User: How can a small helical binder satisfy a site that mixes exposed aromatic rings with clusters of positive and negative charge? The target is an RNA pyrophosphohydrolase from Bacillota, and the binder has 64 residues.

Target: MFIRKSARALLINSENKILLFKFKFPEIQGEKVLWVTPGGGVEEHETFEQALKRELFEETGLVFNSIGSWVWTKEVIFNGTKGDFISYERYYLVKSNNVDISFENMTLNEVRTLNGFKWWSIDELLSSSEEFFTQQVGKLLLEIILGSLPNSPINIC

Starting binder: MSLLERIMRLIRRAYDKGLDDIVIVLIDIKKEYIKIARENPDDDEYYREIDILLDILEEAIEEQ

Predicted structure:
């Protein structure tokens, strides 16, 4: 059994907008895009929070001394003839007043795959027909903004 | 075909089928692979592990 751990940021600015990255693949014909959160894999020597601080610096240039609450978990299991593979992602609430992000710490190949970024409002997320890392991003984020944080992380799809 | 080329082809196939969970995992694997290939090109255990993960993900793509 193989487990891949990832740390993701619900990076929200002072206007309650979330930062998402758009990836477009030159190998793919057409208009399809996928919007995802900042983040990435947890290395063997790291905690989830350490990995997230590193990934945020690499992907946005922003430095965080602390990470907020772990609010969502996404777990996907792939069964194969060579074994099972589990993708285990933790989503952390991260707030920033600074909307100026930098790509200077990305690898050259990451820059080539990145097709843009956007600070999305909740209204835009709720009305959009774009593809997101979860179809429920607008609804779930609205619940965070309007209500209390849950006592324990919720599972998302 | 190189390992990088395999990863990129699997991204395309997963994306074309709307398998967004697999696309996200493959994007992260691609980023990790590029870093390891630069910093530790002789890490044979890593490359073997990635081959196995890609086999599992390819089967998942074909099942959809």
């Amino acid at each position: 059994m193989f487990i891949r751990k990832s740390a993701r940021a619900l990076l929200i600015n002072s206007e309650n907008k979330i930062l998402l990255f758009k990836f477009k693949f030159p190998e793919i014909q057409g208009e399809k895009v996928l919007w995802v959160t900042p983040g990435g894999g947890v290395e063997e020597h790291e905690t989830f929070e350490q990995a997230l601080k590193r990934e945020l610096f690499e992907e946005t240039g922003l430095v965080f001394n602390s990470i907020g609450s772990w609010v969502w978990t996404k777990e996907v299991i792939f069964n194969g003839t060579k074994g099972d593979f589990i993708s285990y992602e933790r989503y952390y609430l991260v707030k920033s007043n600074n909307v100026d992000i930098s790509f200077e710490n990305m690898t050259l190949n990451e820059v080539r795959t990145l097709n843009g970024f956007k600070w999305w409002s909740i209204d835009e997320l709720l009305s959009s027909s774009e593809e997101f890392f979860t179809q429920q991003v607008g609804k779930l984020l609205l619940e965070i903004i309007l209500g209390s944080l849950p006592n324990s992380p919720i599972n998302i799809c | 075909m190189s390992l990088l080329e395999r990863i990129m082809r699997l991204i395309r196939r997963a994306y074309d089928k709307g398998l967004d969970d697999i696309v996200i995992v493959l994007i992260d694997i691609k980023k990790e692979y590029i870093k390891i290939a630069r910093e530790n090109p002789d890490d044979d255990e890593y490359y073997r592990e990635i081959d196995i993960l890609l086999d599992i993900l390819e089967e998942a793509i074909e099942e959809q």

Expert: It has to cover nonpolar surface while finding partners for any charges it shields from water. Every structure and outcome here is a computed prediction, with no experimental measurement behind it.

User: What does I29→E do in the binder's second helix?

Expert: Predicted binding is about the same. Glutamate forms a salt bridge with target R4, but binder E32 loses its own bridge to that arginine, suggesting an even trade. The starting design remains the current lead.

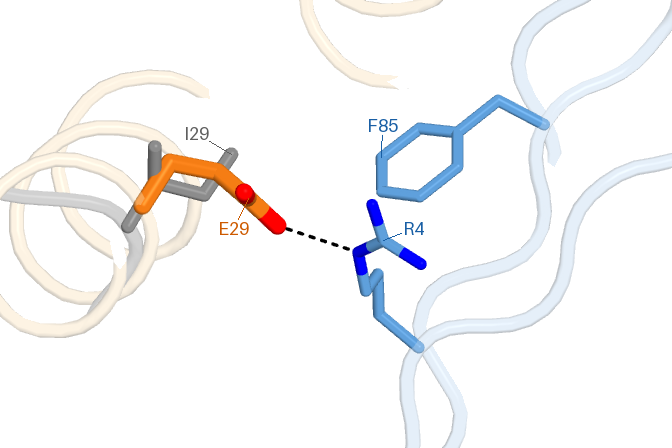
I29→E beside target R4 and F85, with the old side chain gray, the new one orange and target residues blue. In every panel, a dashed line is a polar contact in that particular model; the discussion ignores those that don't recur across predictions.

User: And K35→R, further along that helix?

Expert: This mutant is predicted to bind more tightly and becomes the current lead. Arginine keeps the salt bridge to target E43 and also packs against it, perhaps thanks to its broad, flat charged group. Elsewhere, contacts form with target F23 and F25.

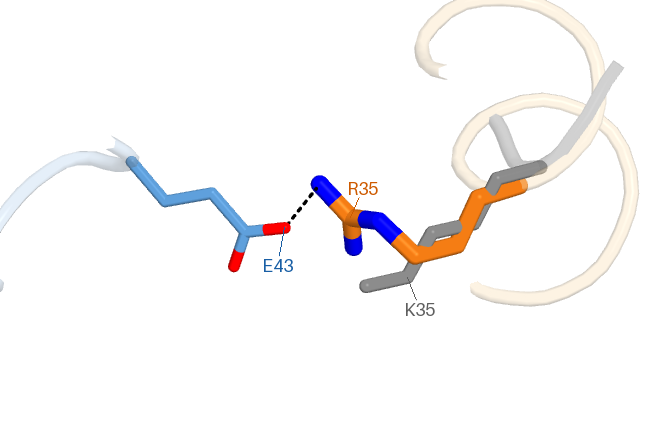
K35→R with target E43.

User: What about D55→E in the third helix?

Expert: The modelled interface holds level, and the change is dropped. Both acids lie against target K82, but only aspartate forms a salt bridge, so that bridge seems to contribute little.

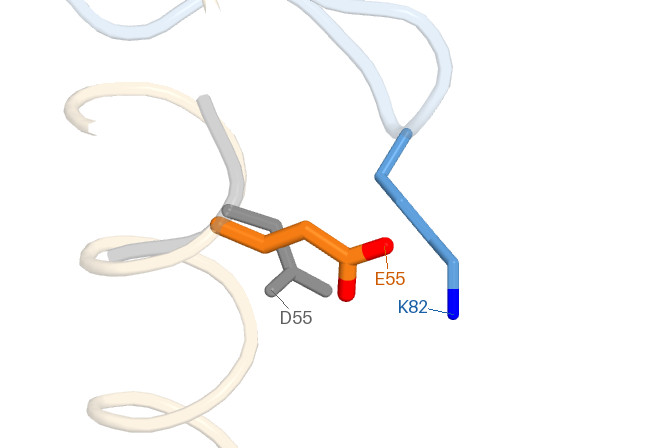
D55→E with target K82.

User: How does I34→L fare in the second helix?

Expert: Predicted binding hardly moves, so isoleucine stays. Leucine, equally large and nonpolar, makes the same contact with target N109.

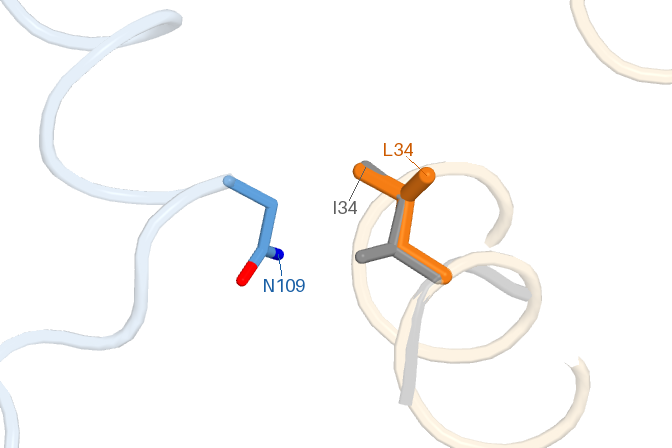
I34→L with target N109.

User: Suppose that helix takes K31→H + E32→P.

Expert: The modelled interface deteriorates sharply. Lysine reaches the target's G39 backbone and forms salt bridges with its E55 and E59, whereas histidine offers hydrogen bonds to target E55, E58 and E110. Proline gives up the bridge to target R4 and may distort the helix. Either change could be responsible.

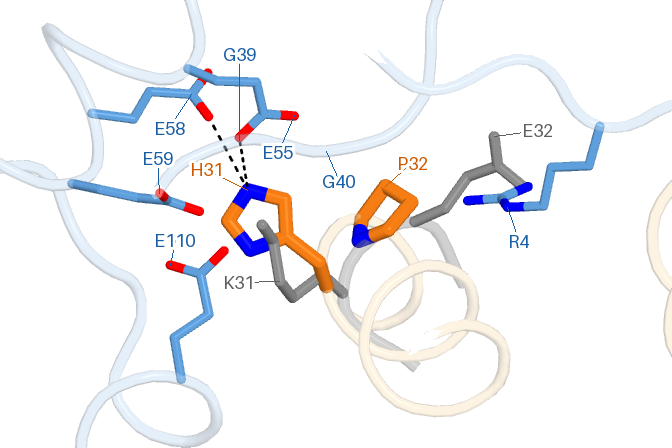
K31→H + E32→P among target R4, G39, E55, E58, E59 and E110.

User: What comes of I22→V + I52→L, in the second and third helices?

Expert: The pair is predicted to bind about as well as the current lead and is not kept. Valine still meets target F78, while leucine trades target F2 for K82, apparently moving a contact without gaining much.

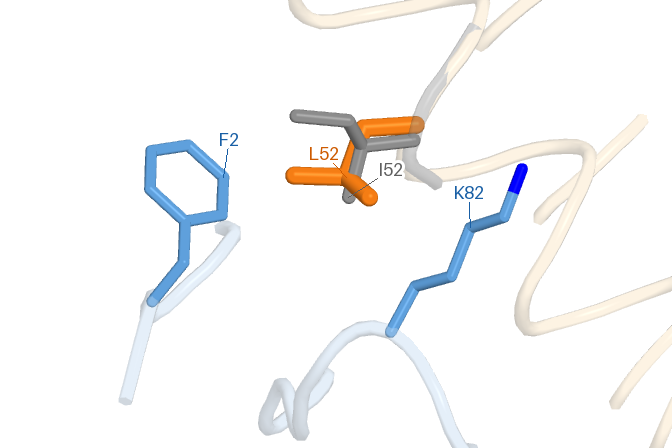
I52→L with target F2 and K82.

User: Back at binder position 34, what about I34→K?

Expert: Expected binding is essentially unchanged, and isoleucine again stays. Lysine leaves target N109 and finds no stable partner, which suggests that this contact is dispensable.

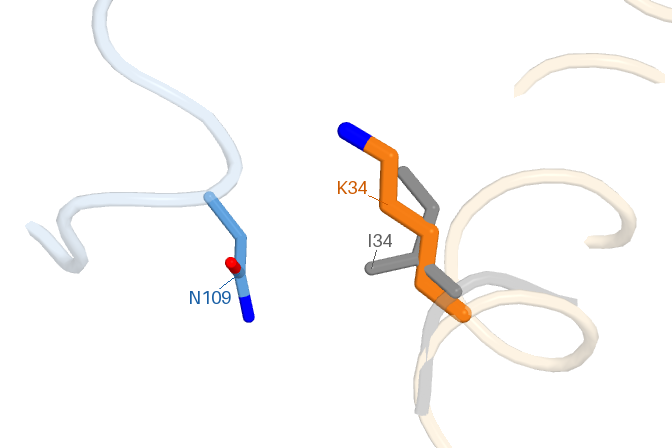
I34→K with target N109.

User: And G18→D + D28→E?

Expert: That mutant is predicted to bind more weakly. The new aspartate, in a binder loop, pairs with target K32 but sits near the negative charge of target E131. In the second helix, glutamate keeps the bridge to target R8, though the backbone hydrogen bond to target R4 disappears. The two effects cannot be separated.

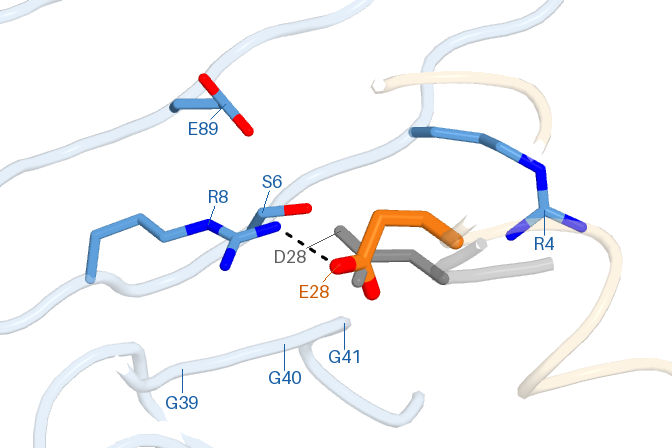
D28→E near target R4, S6, R8 and E89.

User: What happens with D20→P at the start of the second helix?

Expert: The modelled interface is no better or worse, so aspartate stays. Proline packs against target L34 and E131 and removes a like-charge pairing with the latter. A helix's first turn generally accommodates proline well.

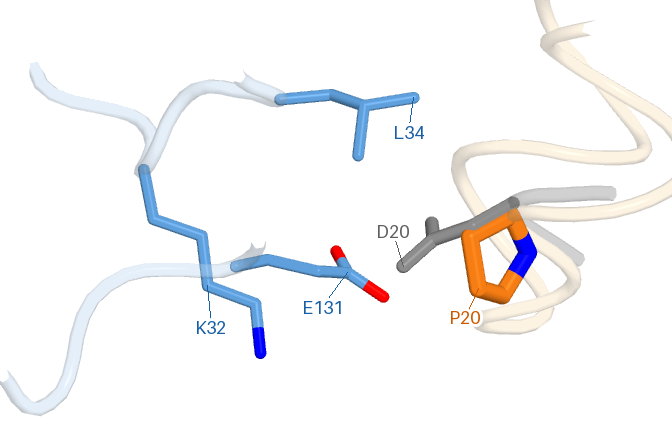
D20→P with target K32, L34 and E131.

User: How about E59→R in the binder's third helix?

Expert: It is predicted to bind far more weakly. Glutamate hydrogen bonds to both the backbone and side chain of target T81, while arginine hardly reaches that residue. This target loop appears to need a hydrogen bond acceptor, a role arginine's side chain cannot fill.

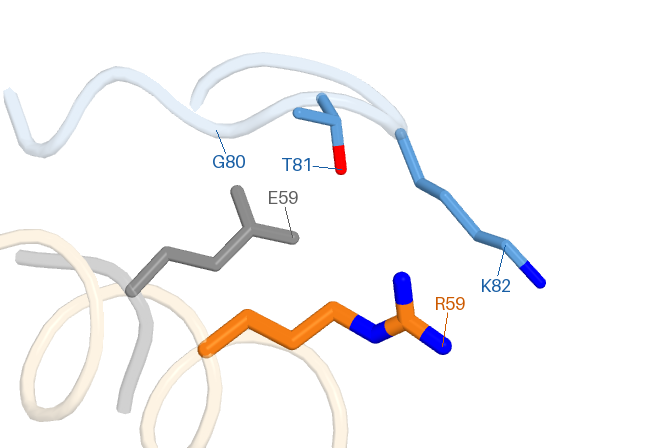
E59→R with target G80, T81 and K82.

User: What does D21→E + L57→V do?

Expert: The modelled interface deteriorates. In the second helix, the longer acid touches target K74 but loses the salt bridge. In the third, the smaller valine keeps target F85 but no longer reaches F78. Either loss could matter.

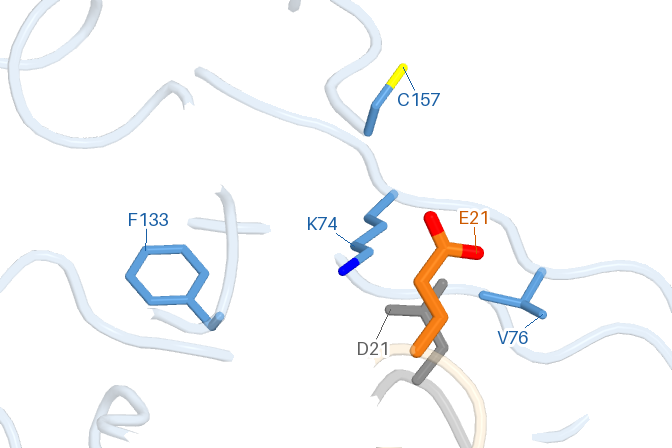
D21→E near target K74, V76 and F133.

User: And reversing a charge with D28→R?

Expert: The modelled interface deteriorates greatly, and the binder shifts position. Arginine gains a bridge to target E89 but puts positive charge beside target R8, the aspartate's former partner. That repulsion, along with lost packing on target F23 and F25, probably outweighs the gain.

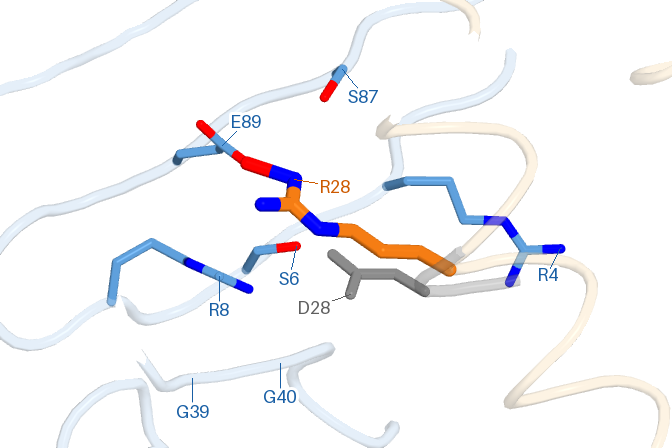
D28→R near target R4, R8 and E89.

User: What about R35→N?

Expert: This mutant is predicted to bind more weakly, so arginine stays. Short, neutral asparagine loses both the packing and the salt bridge with target E43 and only grazes target T107. Reach and charge both seem useful here.

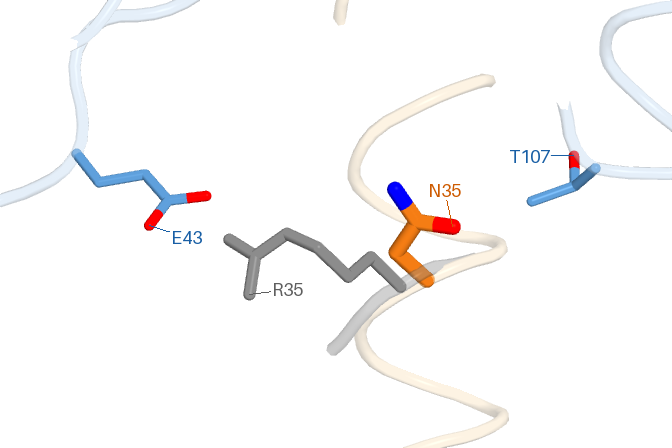
R35→N with target E43 and T107.

User: How does I52→W + L53→M turn out in the third helix?

Expert: The modelled interface improves, and both changes join R35 in the current lead. Where isoleucine touches only target F2, tryptophan spreads across target F2, K82, G83, D84 and F85 and hydrogen bonds to the K82 backbone. Methionine keeps leucine's contacts with target F2 and F85. The broader coverage may explain the gain, though neither change is tested alone.

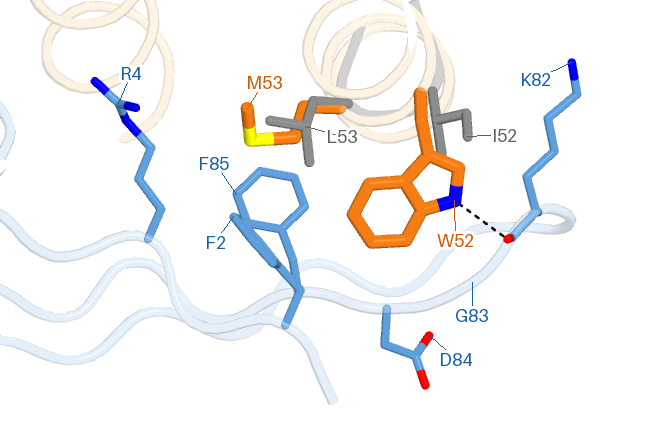
I52→W + L53→M with target F2, K82, G83, D84 and F85.

User: One helical turn along, what does I56→N do?

Expert: It is predicted to bind more weakly than the new lead. Isoleucine covers target F78, G80, G83 and F85. Asparagine retains F85 and hydrogen bonds to the G83 backbone, which apparently cannot repay the lost nonpolar packing. Binder W52 also loses its hydrogen bond.

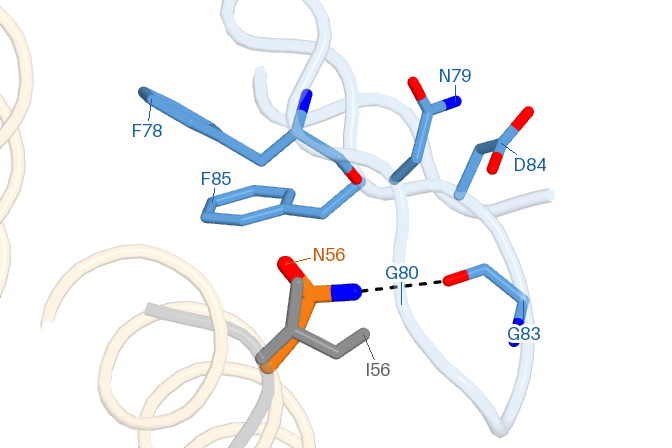
I56→N with target F78, G80, G83 and F85.

User: And V23→A + R35→K in the second helix?

Expert: The modelled interface deteriorates. Alanine gives up valine's packing against target F23 and L34. Lysine bridges to target E43 and E58 but lacks arginine's packing on E43. The earlier preference for arginine fits this result, though alanine may also contribute.

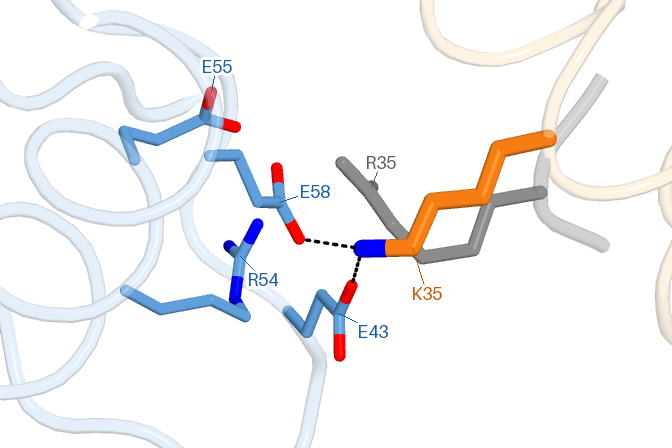
R35→K near target E43, R54, E55 and E58.

User: Turning to the first helix, what about R12→K?

Expert: Predicted binding stays level, and arginine is retained. Lysine keeps contact with target F25 and exchanges a salt bridge to target E27 for packing on I28.

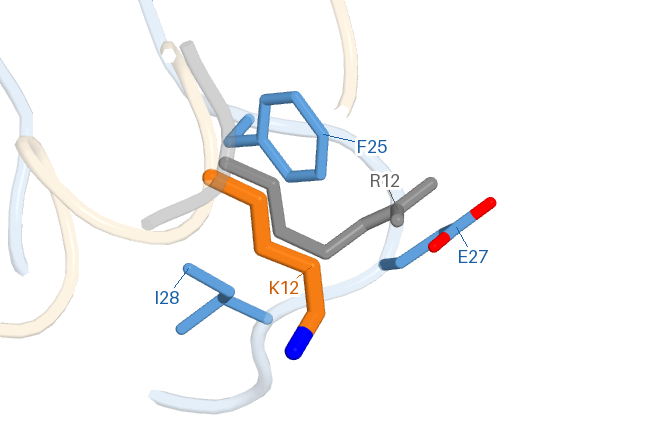
R12→K with target F25, E27 and I28.

User: What follows from Y15→L + D20→P?

Expert: The modelled interface is about as good as before, and neither change is kept. Proline still meets target L34. Leucine, in the first helix, touches target K32 but loses tyrosine's hydrogen bond there and its packing on target F23, F25 and I28. The contacts do not explain why this costs so little.

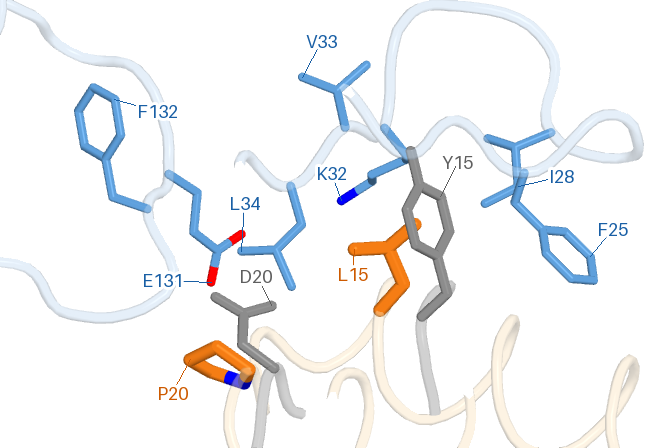
Y15→L + D20→P near target F25, I28, K32, L34 and E131.

User: And R12→K + M53→Q?

Expert: There is no clear difference in predicted binding, so the current lead stands. Lysine again lies against target F25 and I28. Glutamine preserves methionine's contacts with target F2 and F85 and adds a hydrogen bond to target R4, suggesting room for a polar group.

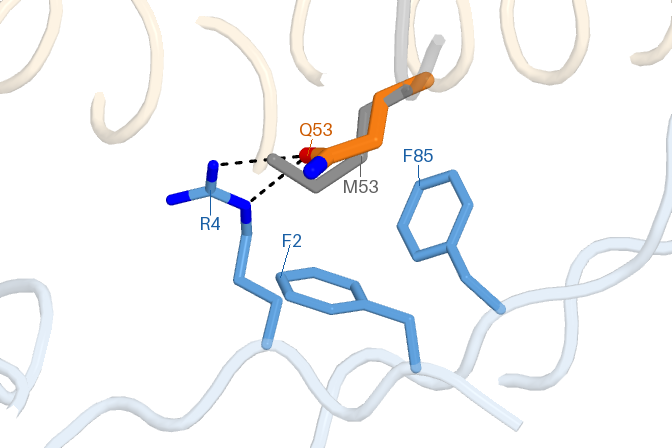
M53→Q with target F2, R4 and F85.

User: Which design is best overall, and what does this target want?

Expert: The best carries K35→R + I52→W + L53→M. It is predicted to bind far more tightly than the starting design, with a confidently modelled interface.

Final binder: MSLLERIMRLIRRAYDKGLDDIVIVLIDIKKEYIRIARENPDDDEYYREIDWMLDILEEAIEEQ

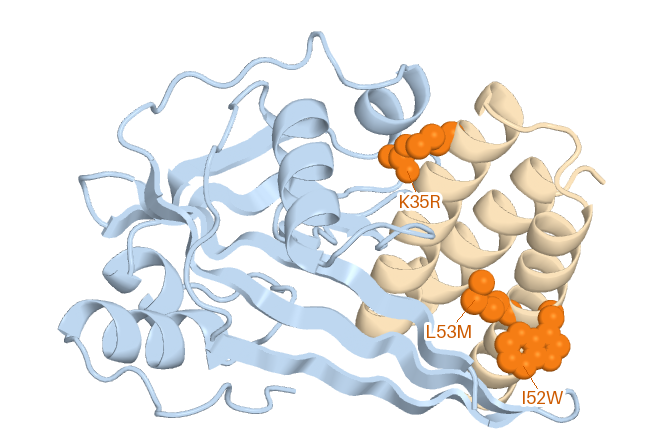
The final complex, with the target pale blue, the binder pale orange and the side chains that differ from the start as orange spheres.

The predictions favor substantial nonpolar side chains over the target's F2, F78 and F85: binder W52 together with M53, I56, and possibly L57. Binder V23 may help similarly against target F23 and L34.

They also favor well-placed charges: binder D28 facing target R8, R35 reaching target E43, and binder E59 accepting hydrogen bonds from target T81. Paired changes give less certain support to binder K31 in the target's acidic cluster, E32 at target R4 and D21 at target K74.

Binder positions 12, 20, 29, 34 and 55 tolerate the changes tried, and an added salt bridge does not guarantee a gain. The predictions argue against arginine at 28 or 59, a short polar side chain at 35 or 56, and probably proline within the body of the second helix.